Mutating a minibinder against KWG Leptospira

The target is KWG Leptospira from Candidatus Accumulibacter, possibly a single domain of the protein: MSFFREGMARVWSDGKFGFIDRSGRQVITARFDSAEDFSDGLALVREGEKRKFIDKTGKTVLEASWERVSAFGDGLAAAKDGKLWGYVDKSGKWLIAPRYSYARPFWNGLAAVTDGGRSLWIDRRGTIVWQAQP

The starting binder has 77 residues: QKFKEFLEDFREMVRDFEKIMEKKMIKAFKEFKKSGDPEAKKIFEKMFKIYMKIMELFLELEEFLEEEEEEFDEEEQ

The binder lays two helices across a site made of target strands and loops. One part of the site is largely hydrophobic, with Trp107, Leu110, Ala112, Trp121 and Trp130. Beyond Tyr102 and Arg104, it becomes a charged surface that includes Arg5, Arg10, Glu36, Asp37 and Arg68. All structures and binding outcomes here are computed predictions, with no affinity measurements behind them.

Every mutation is in the binder. Each variant is built on the best design so far and compared with it, beginning with the starting design.

1. What happens when Leu59, in the second helix, is mutated to Asp? Result: The mutation is predicted to be beneficial. Leucine rests against the target's Arg68 and Tyr102, whereas aspartate keeps the tyrosine contact and forms a salt bridge with the arginine. Giving that positive charge a negative partner probably explains the gain. Asp59 is carried forward.

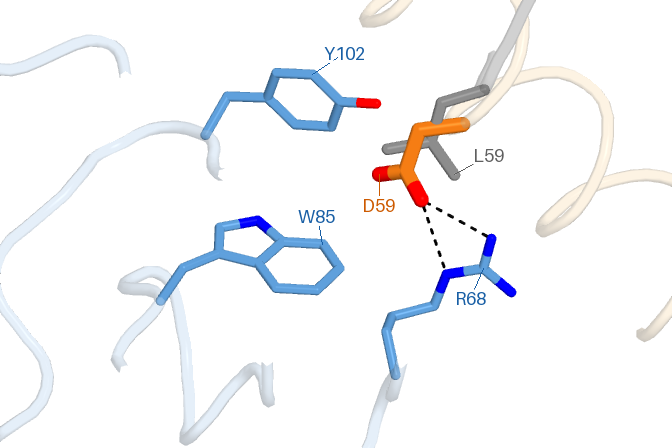
Leu59 to Asp beside Arg68, Trp85 and Tyr102, with the old side chain in gray, the new one in orange and target residues in blue. In every panel, a dashed line is a polar contact in that particular model; only those that persist from model to model count as bonds in the text.

2. How does the design respond to Phe48 to Leu, also in the second helix? Result: The predicted effect is deleterious. The phenylalanine ring spans the target's Ala112, Ser119, Leu120, Trp121 and Trp130, but leucine reaches only Ser119 and Trp121. Being hydrophobic seems insufficient if the side chain leaves part of this patch uncovered. Phe48 stays.

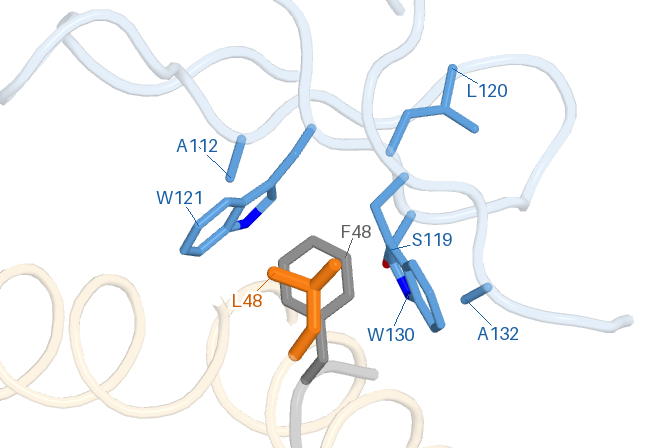
Phe48 to Leu with the target's Ala112, Ser119, Leu120, Trp121, Trp130 and Ala132.

3. Does shortening Glu63 to Asp in the second helix matter? Result: It is predicted to be neutral. Glutamate lies near the like charge of the target's Glu67, while aspartate forms a salt bridge with Arg68. The exchange looks favorable but brings no clear gain, perhaps because the binder's Asp59 already pairs with that arginine. Glu63 is retained.

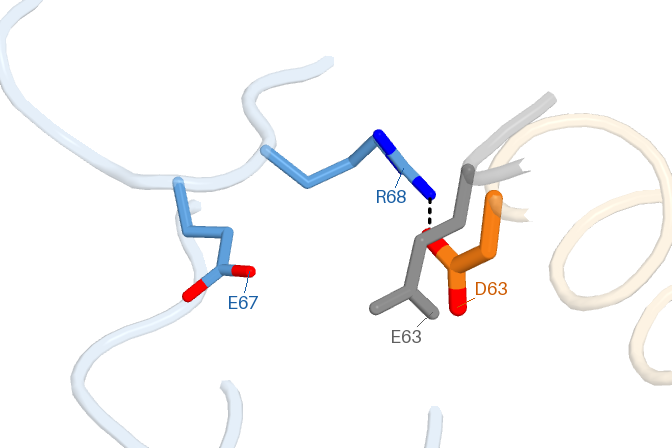
Glu63 to Asp near the target's Glu67 and Arg68.

4. What comes of combining Glu12 to Pro in the first helix with Phe44 to Trp in the second? Result: The pair is predicted to be strongly deleterious. Proline gives up the salt bridge to the target's Arg10 and only grazes that residue and Asp37. Tryptophan meets the target's Trp121 and Trp130, as phenylalanine does. Proline, which tends to disrupt helices, is the likelier culprit, although this variant cannot separate the two. Neither is kept.

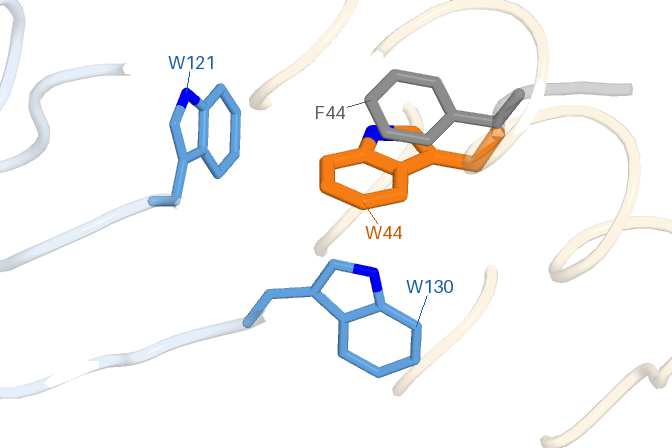
Phe44 to Trp beside the target's Trp121 and Trp130.

5. How does Phe48 to Val fare? Result: The prediction is strongly deleterious. Of the target residues beneath the phenylalanine ring, valine touches only Trp130. It is shorter than leucine and a poorer helix former, and both properties may contribute to the larger penalty. The variant is dropped.

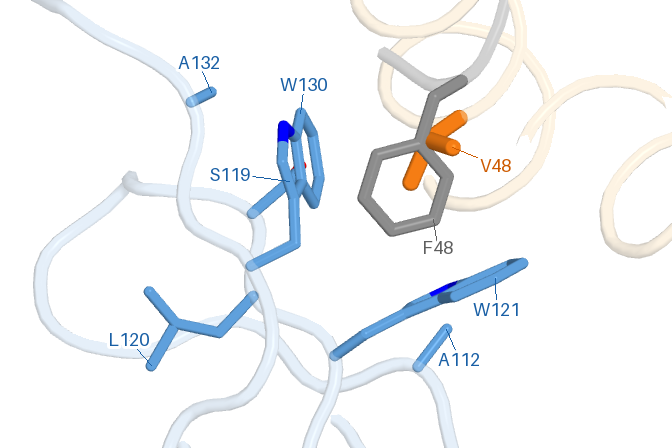
Phe48 to Val with the target patch that includes Ala112, Ser119, Trp121 and Trp130.

6. What if Phe44 to Leu, Phe48 to Ile and Asp73 to Pro are made together in the second helix? Result: This combination is predicted to be deleterious. Leu44 loses its hold on the target's Trp121 and Trp130. Ile48 still meets both tryptophans but misses Ala112, Ser119 and Leu120. Position 73 has no lasting target contact before or after. Thinner hydrophobic packing is a plausible cause, though the proline could also disturb the helix. None is adopted.

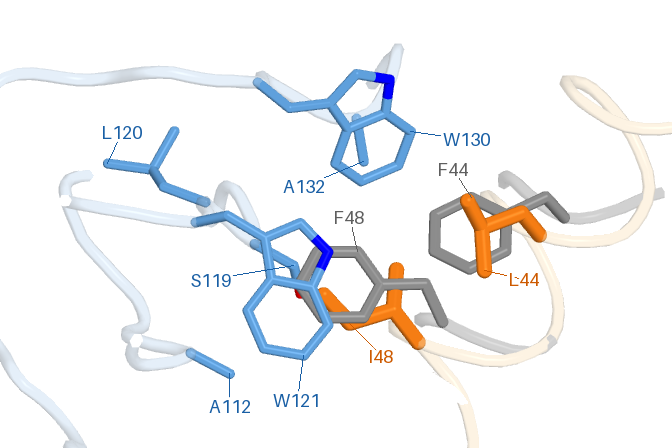
Phe44 to Leu and Phe48 to Ile near the target's Ala112, Ser119, Leu120, Trp121 and Trp130.

7. What is the effect of Ile26 to Phe in the first helix? Result: A neutral outcome is predicted. Both side chains lie against the target's Trp107, Leu110 and Trp121. The ring also reaches Asn108, while the binder's neighboring Met25 loses contact with Trp121. The site appears to have room for the extra bulk without rewarding it, and Ile26 remains.

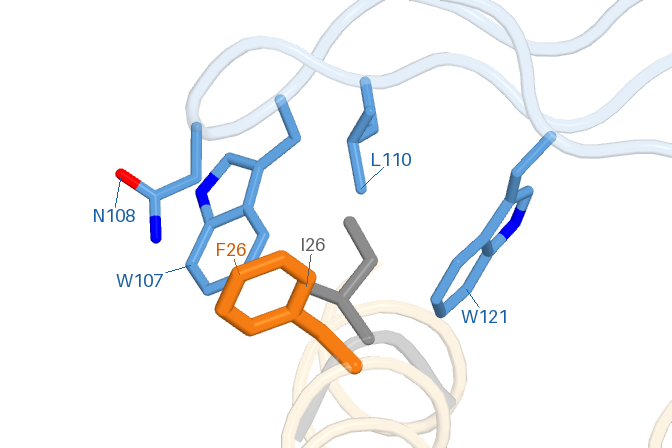
Ile26 to Phe among the target's Trp107, Asn108, Leu110 and Trp121.

8. What follows from Glu56 to Asp in the second helix? Result: The mutation is predicted to be deleterious. Glutamate touches the target's Tyr102 and hydrogen-bonds to Thr114, whereas aspartate keeps only the tyrosine contact. The charge is the same, so the cost may come from shorter reach or from aspartate's weaker preference for helices. Glu56 stays.

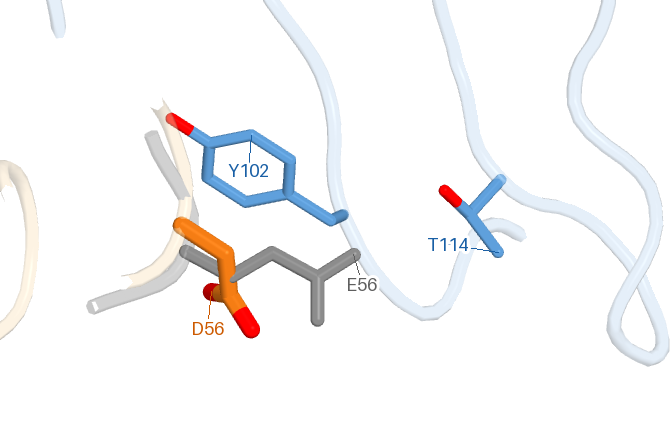
Glu56 to Asp beside the target's Tyr102 and Thr114.

9. How does a variant with Glu22 to Ala in the first helix, plus Phe44 to Arg and Glu62 to Met in the second, compare? Result: Together these are predicted to be strongly deleterious. Ala22 forfeits the salt bridge to the target's Arg104 and merely brushes Trp107. Arg44 no longer engages Trp121 and Trp130, and Met62 loses the glutamate's contact with Arg68. Each mutation removes an interaction, so the blame cannot be assigned to any one. All are discarded.

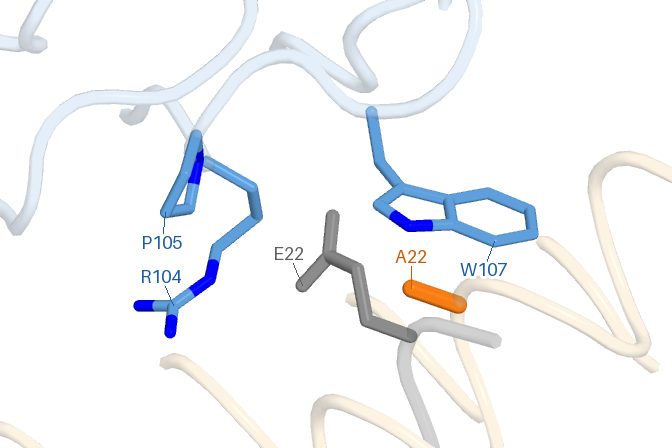
Glu22 to Ala near the target's Arg104, Pro105 and Trp107.

10. What about Lys23 to Arg and Phe32 to Tyr in the first helix, along with Phe48 to Ile? Result: The predicted effect of the set is deleterious. Arg23 lies against the target's Trp107 just as lysine does, but Tyr32 hardly reaches Trp130, which Phe32 contacts. Ile48 again misses Ala112, Ser119 and Leu120. Reduced coverage of the hydrophobic patch fits the earlier variants, though position 48 is not isolated here. The best design so far is unchanged.

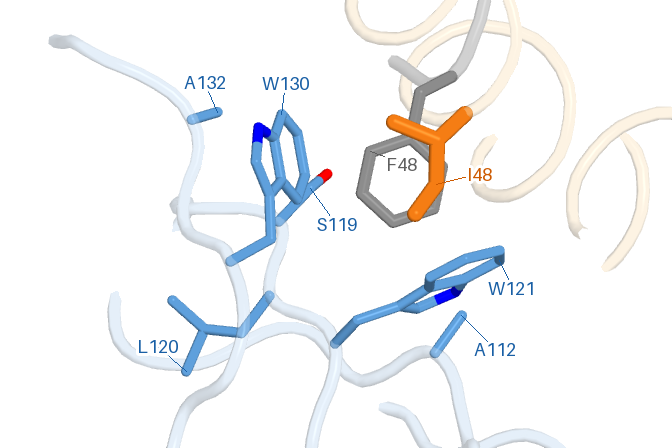
Phe48 to Ile with the target's Ala112, Ser119, Leu120, Trp121, Trp130 and Ala132.

11. Does Lys19 to Arg, in the first helix, make a difference? Result: The swap is predicted to be neutral. Both residues sit near the like charge of the target's Arg5, and only lysine forms a salt bridge with Asp37. That bridge may be worth little in such a mixed-charge setting. Lys19 is left in place.

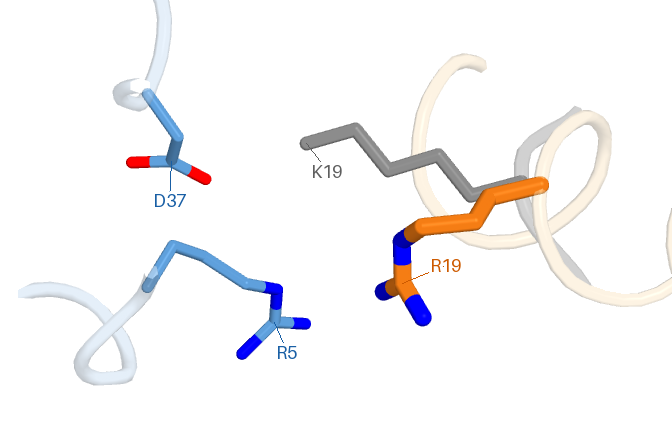
Lys19 to Arg near the target's Arg5 and Asp37.

12. What happens when Lys23 to Trp accompanies Phe48 to Met? Result: The prediction for this pair is deleterious. Trp23 keeps the lysine's contact with the target's Trp107 and finds no new partner. Met48 reaches Ala112, Ser119, Trp121 and Trp130, missing only Leu120. Elsewhere, the binder's Phe29 and Lys49 lose touch with the target's Val129 and Ala132, respectively. These contacts do not show which mutation is responsible, and neither is taken up.

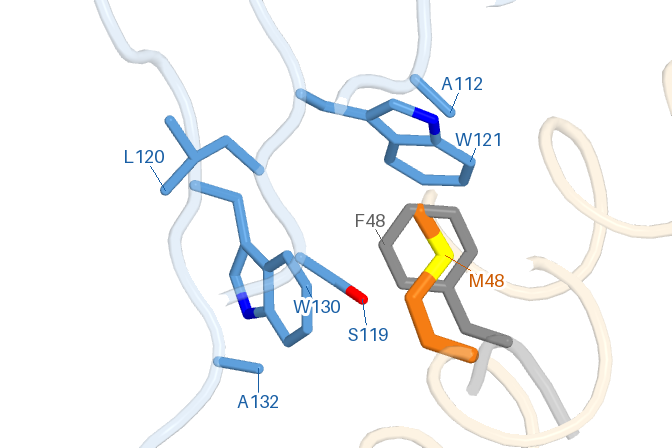
Phe48 to Met over the target's Ala112, Ser119, Leu120, Trp121 and Trp130.

13. How do Gln1 to Asp, at the binder's N-terminus, and Arg15 to Tyr, in the first helix, perform together? Result: They are predicted to be deleterious. Neither residue at position 1 makes a persistent target contact. Tyr15 escapes the arginine's proximity to the target's Arg10, but shifts from Glu36 to Asp37, and the binder's Lys19 loses its salt bridge to Asp37. Removing a positive charge beside these acidic residues may account for the cost. The pair is set aside.

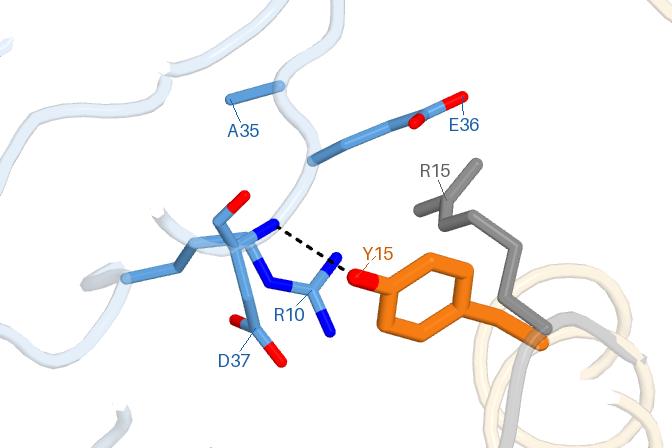
Arg15 to Tyr near the target's Arg10, Ala35, Glu36 and Asp37.

14. What does Glu12 to Tyr do in the first helix? Result: This mutation is predicted to be beneficial. Glutamate engages only the target's Arg10, with which it forms a salt bridge. Tyrosine nestles against Met1, Ser2, Phe3, Arg10 and Asp37, hydrogen-bonding to Asp37 and the Phe3 backbone. Meanwhile, the binder's Glu8 picks up a salt bridge to Arg10. A ring with a hydroxyl group appears to suit this spot because it supplies both packing and hydrogen bonds. Tyr12 joins the best design so far.

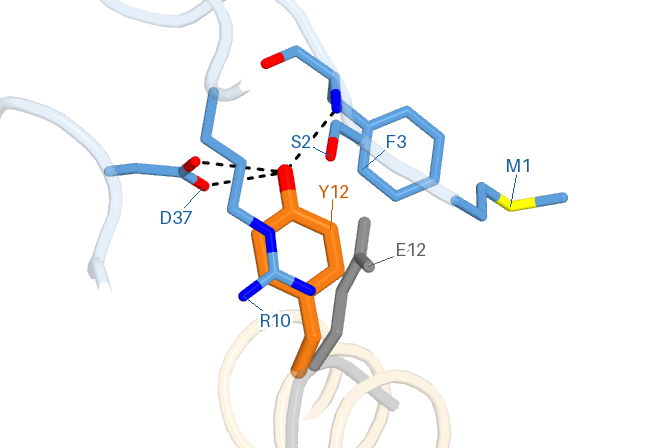
Glu12 to Tyr with the target's Met1, Ser2, Phe3, Arg10 and Asp37.

15. What is the outcome of Ala40 to Lys with Ile43 to Lys, early in the second helix? Result: The prediction is strongly deleterious. Neither position has a sustained target contact before or after, so direct contacts do not explain it. The lysines might disturb the binder's own packing, and the distant Tyr12 does lose touch with the target's Met1 and Ser2. Ala40 and Ile43 are retained.

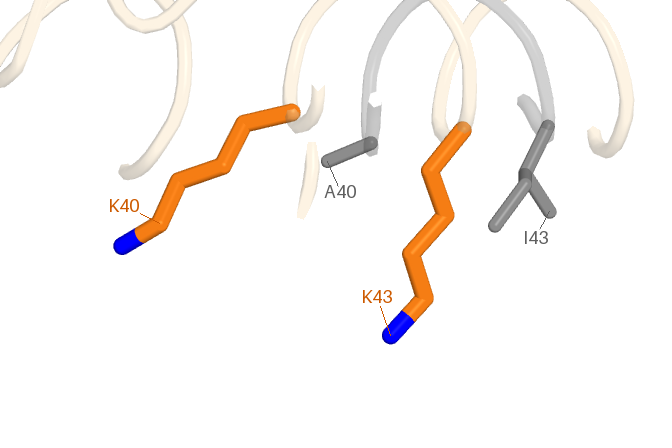
Ala40 to Lys and Ile43 to Lys, with no target residue close enough to be drawn.

16. How does Lys23 to Met compare with the best design so far? Result: It is predicted to be neutral. Methionine lies against the target's Trp107 as lysine does, suggesting that this contact depends more on the hydrocarbon chain than on the charge. Lys23 stays.

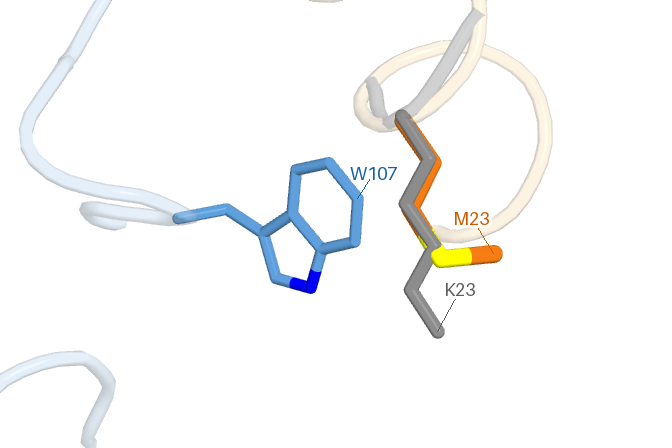
Lys23 to Met beside the target's Trp107.

17. What if Glu18 to Met is paired with Glu22 to Asp in the first helix? Result: The pair is predicted to be beneficial. Beforehand, both glutamates form salt bridges with the target's Arg104. Afterward, Asp22 maintains its bridge while Met18 rests against the arginine. One acidic partner may be enough, leaving the other position free for nonpolar packing, though neither mutation is tested alone. Both are carried forward.

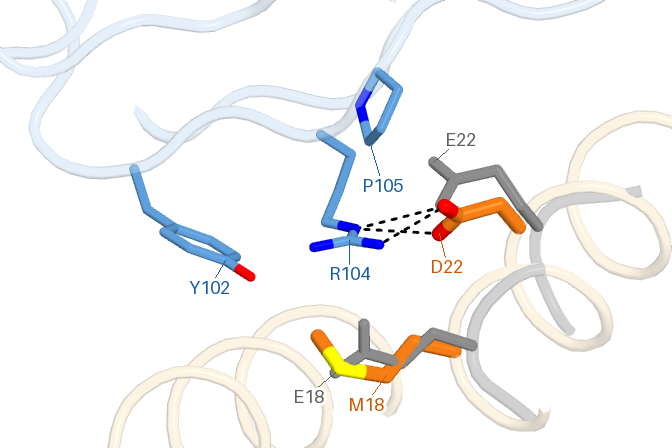
Glu18 to Met and Glu22 to Asp near the target's Tyr102, Arg104 and Pro105.

18. What comes of Phe44 to Tyr, Phe48 to Met and Glu70 to Arg, all in the second helix? Result: A beneficial effect is predicted for the combination. Tyr44 stays against the target's Trp130 and now hydrogen-bonds to Trp121. Met48 covers the phenylalanine's patch except for Leu120. Arg70 still touches the target's Arg46 but loses the glutamate's salt bridge. The new hydrogen bond may help, but no mutation can be credited alone, and Met48 also appears in deleterious variant 12. All three are kept.

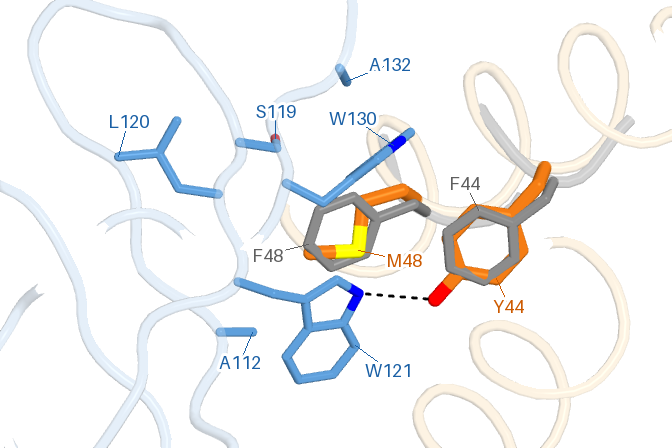
Phe44 to Tyr and Phe48 to Met with the target's Ala112, Ser119, Leu120, Trp121 and Trp130.

Variant 18 is the best design overall, with a confidently modelled interface and a far better predicted outcome than the starting design. It carries Tyr12, Met18, Asp22, Tyr44, Met48, Asp59 and Arg70.

Its sequence is: QKFKEFLEDFRYMVRDFMKIMDKKMIKAFKEFKKSGDPEAKKIYEKMMKIYMKIMELFDELEEFLEEEEREFDEEEQ

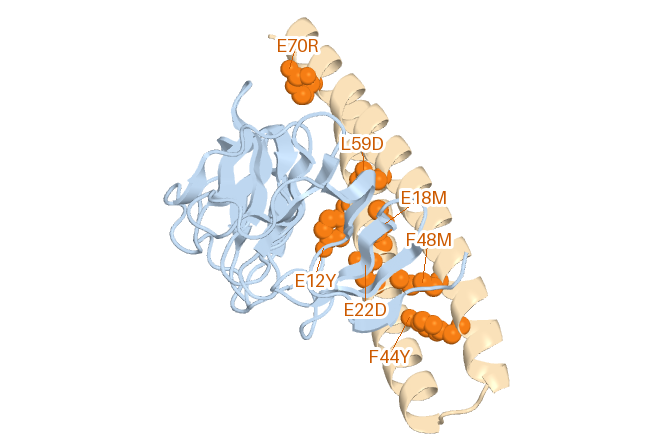
The final complex, with the target in pale blue, the binder in pale orange and side chains that differ from the start as orange spheres.

What does this target want from a binder? The predictions favor broad coverage of its hydrophobic patch around Ala112, Trp121 and Trp130. Binder position 48 needs a side chain with reach: phenylalanine or, in the final combination, methionine. Position 44 carries phenylalanine or tyrosine in every improved design, and the binder's Ile26, Phe29 and Met52 supply further packing. Toward the target's N-terminus, tyrosine at position 12 is favored for combining surface contact with hydrogen bonds.

At the target's arginines, the predictions favor well-placed acids: aspartate at binder position 59 for Arg68, and aspartate at 22, together with methionine at 18, for Arg104. Glutamate is preferred to aspartate at 56, although its hydrogen bond to the target's Thr114 is absent from the final model. The single mutations tried at 19, 23, 26 and 63 make little predicted difference.

The predictions argue against leucine or valine at 48. With less certainty, because the mutations come in groups, they also discourage isoleucine at 48, leucine or arginine at 44, helix prolines, and the loss of the binder's Arg15 or of the acid at 22. Paired lysines at 40 and 43 are best avoided too, even though neither position faces the target closely.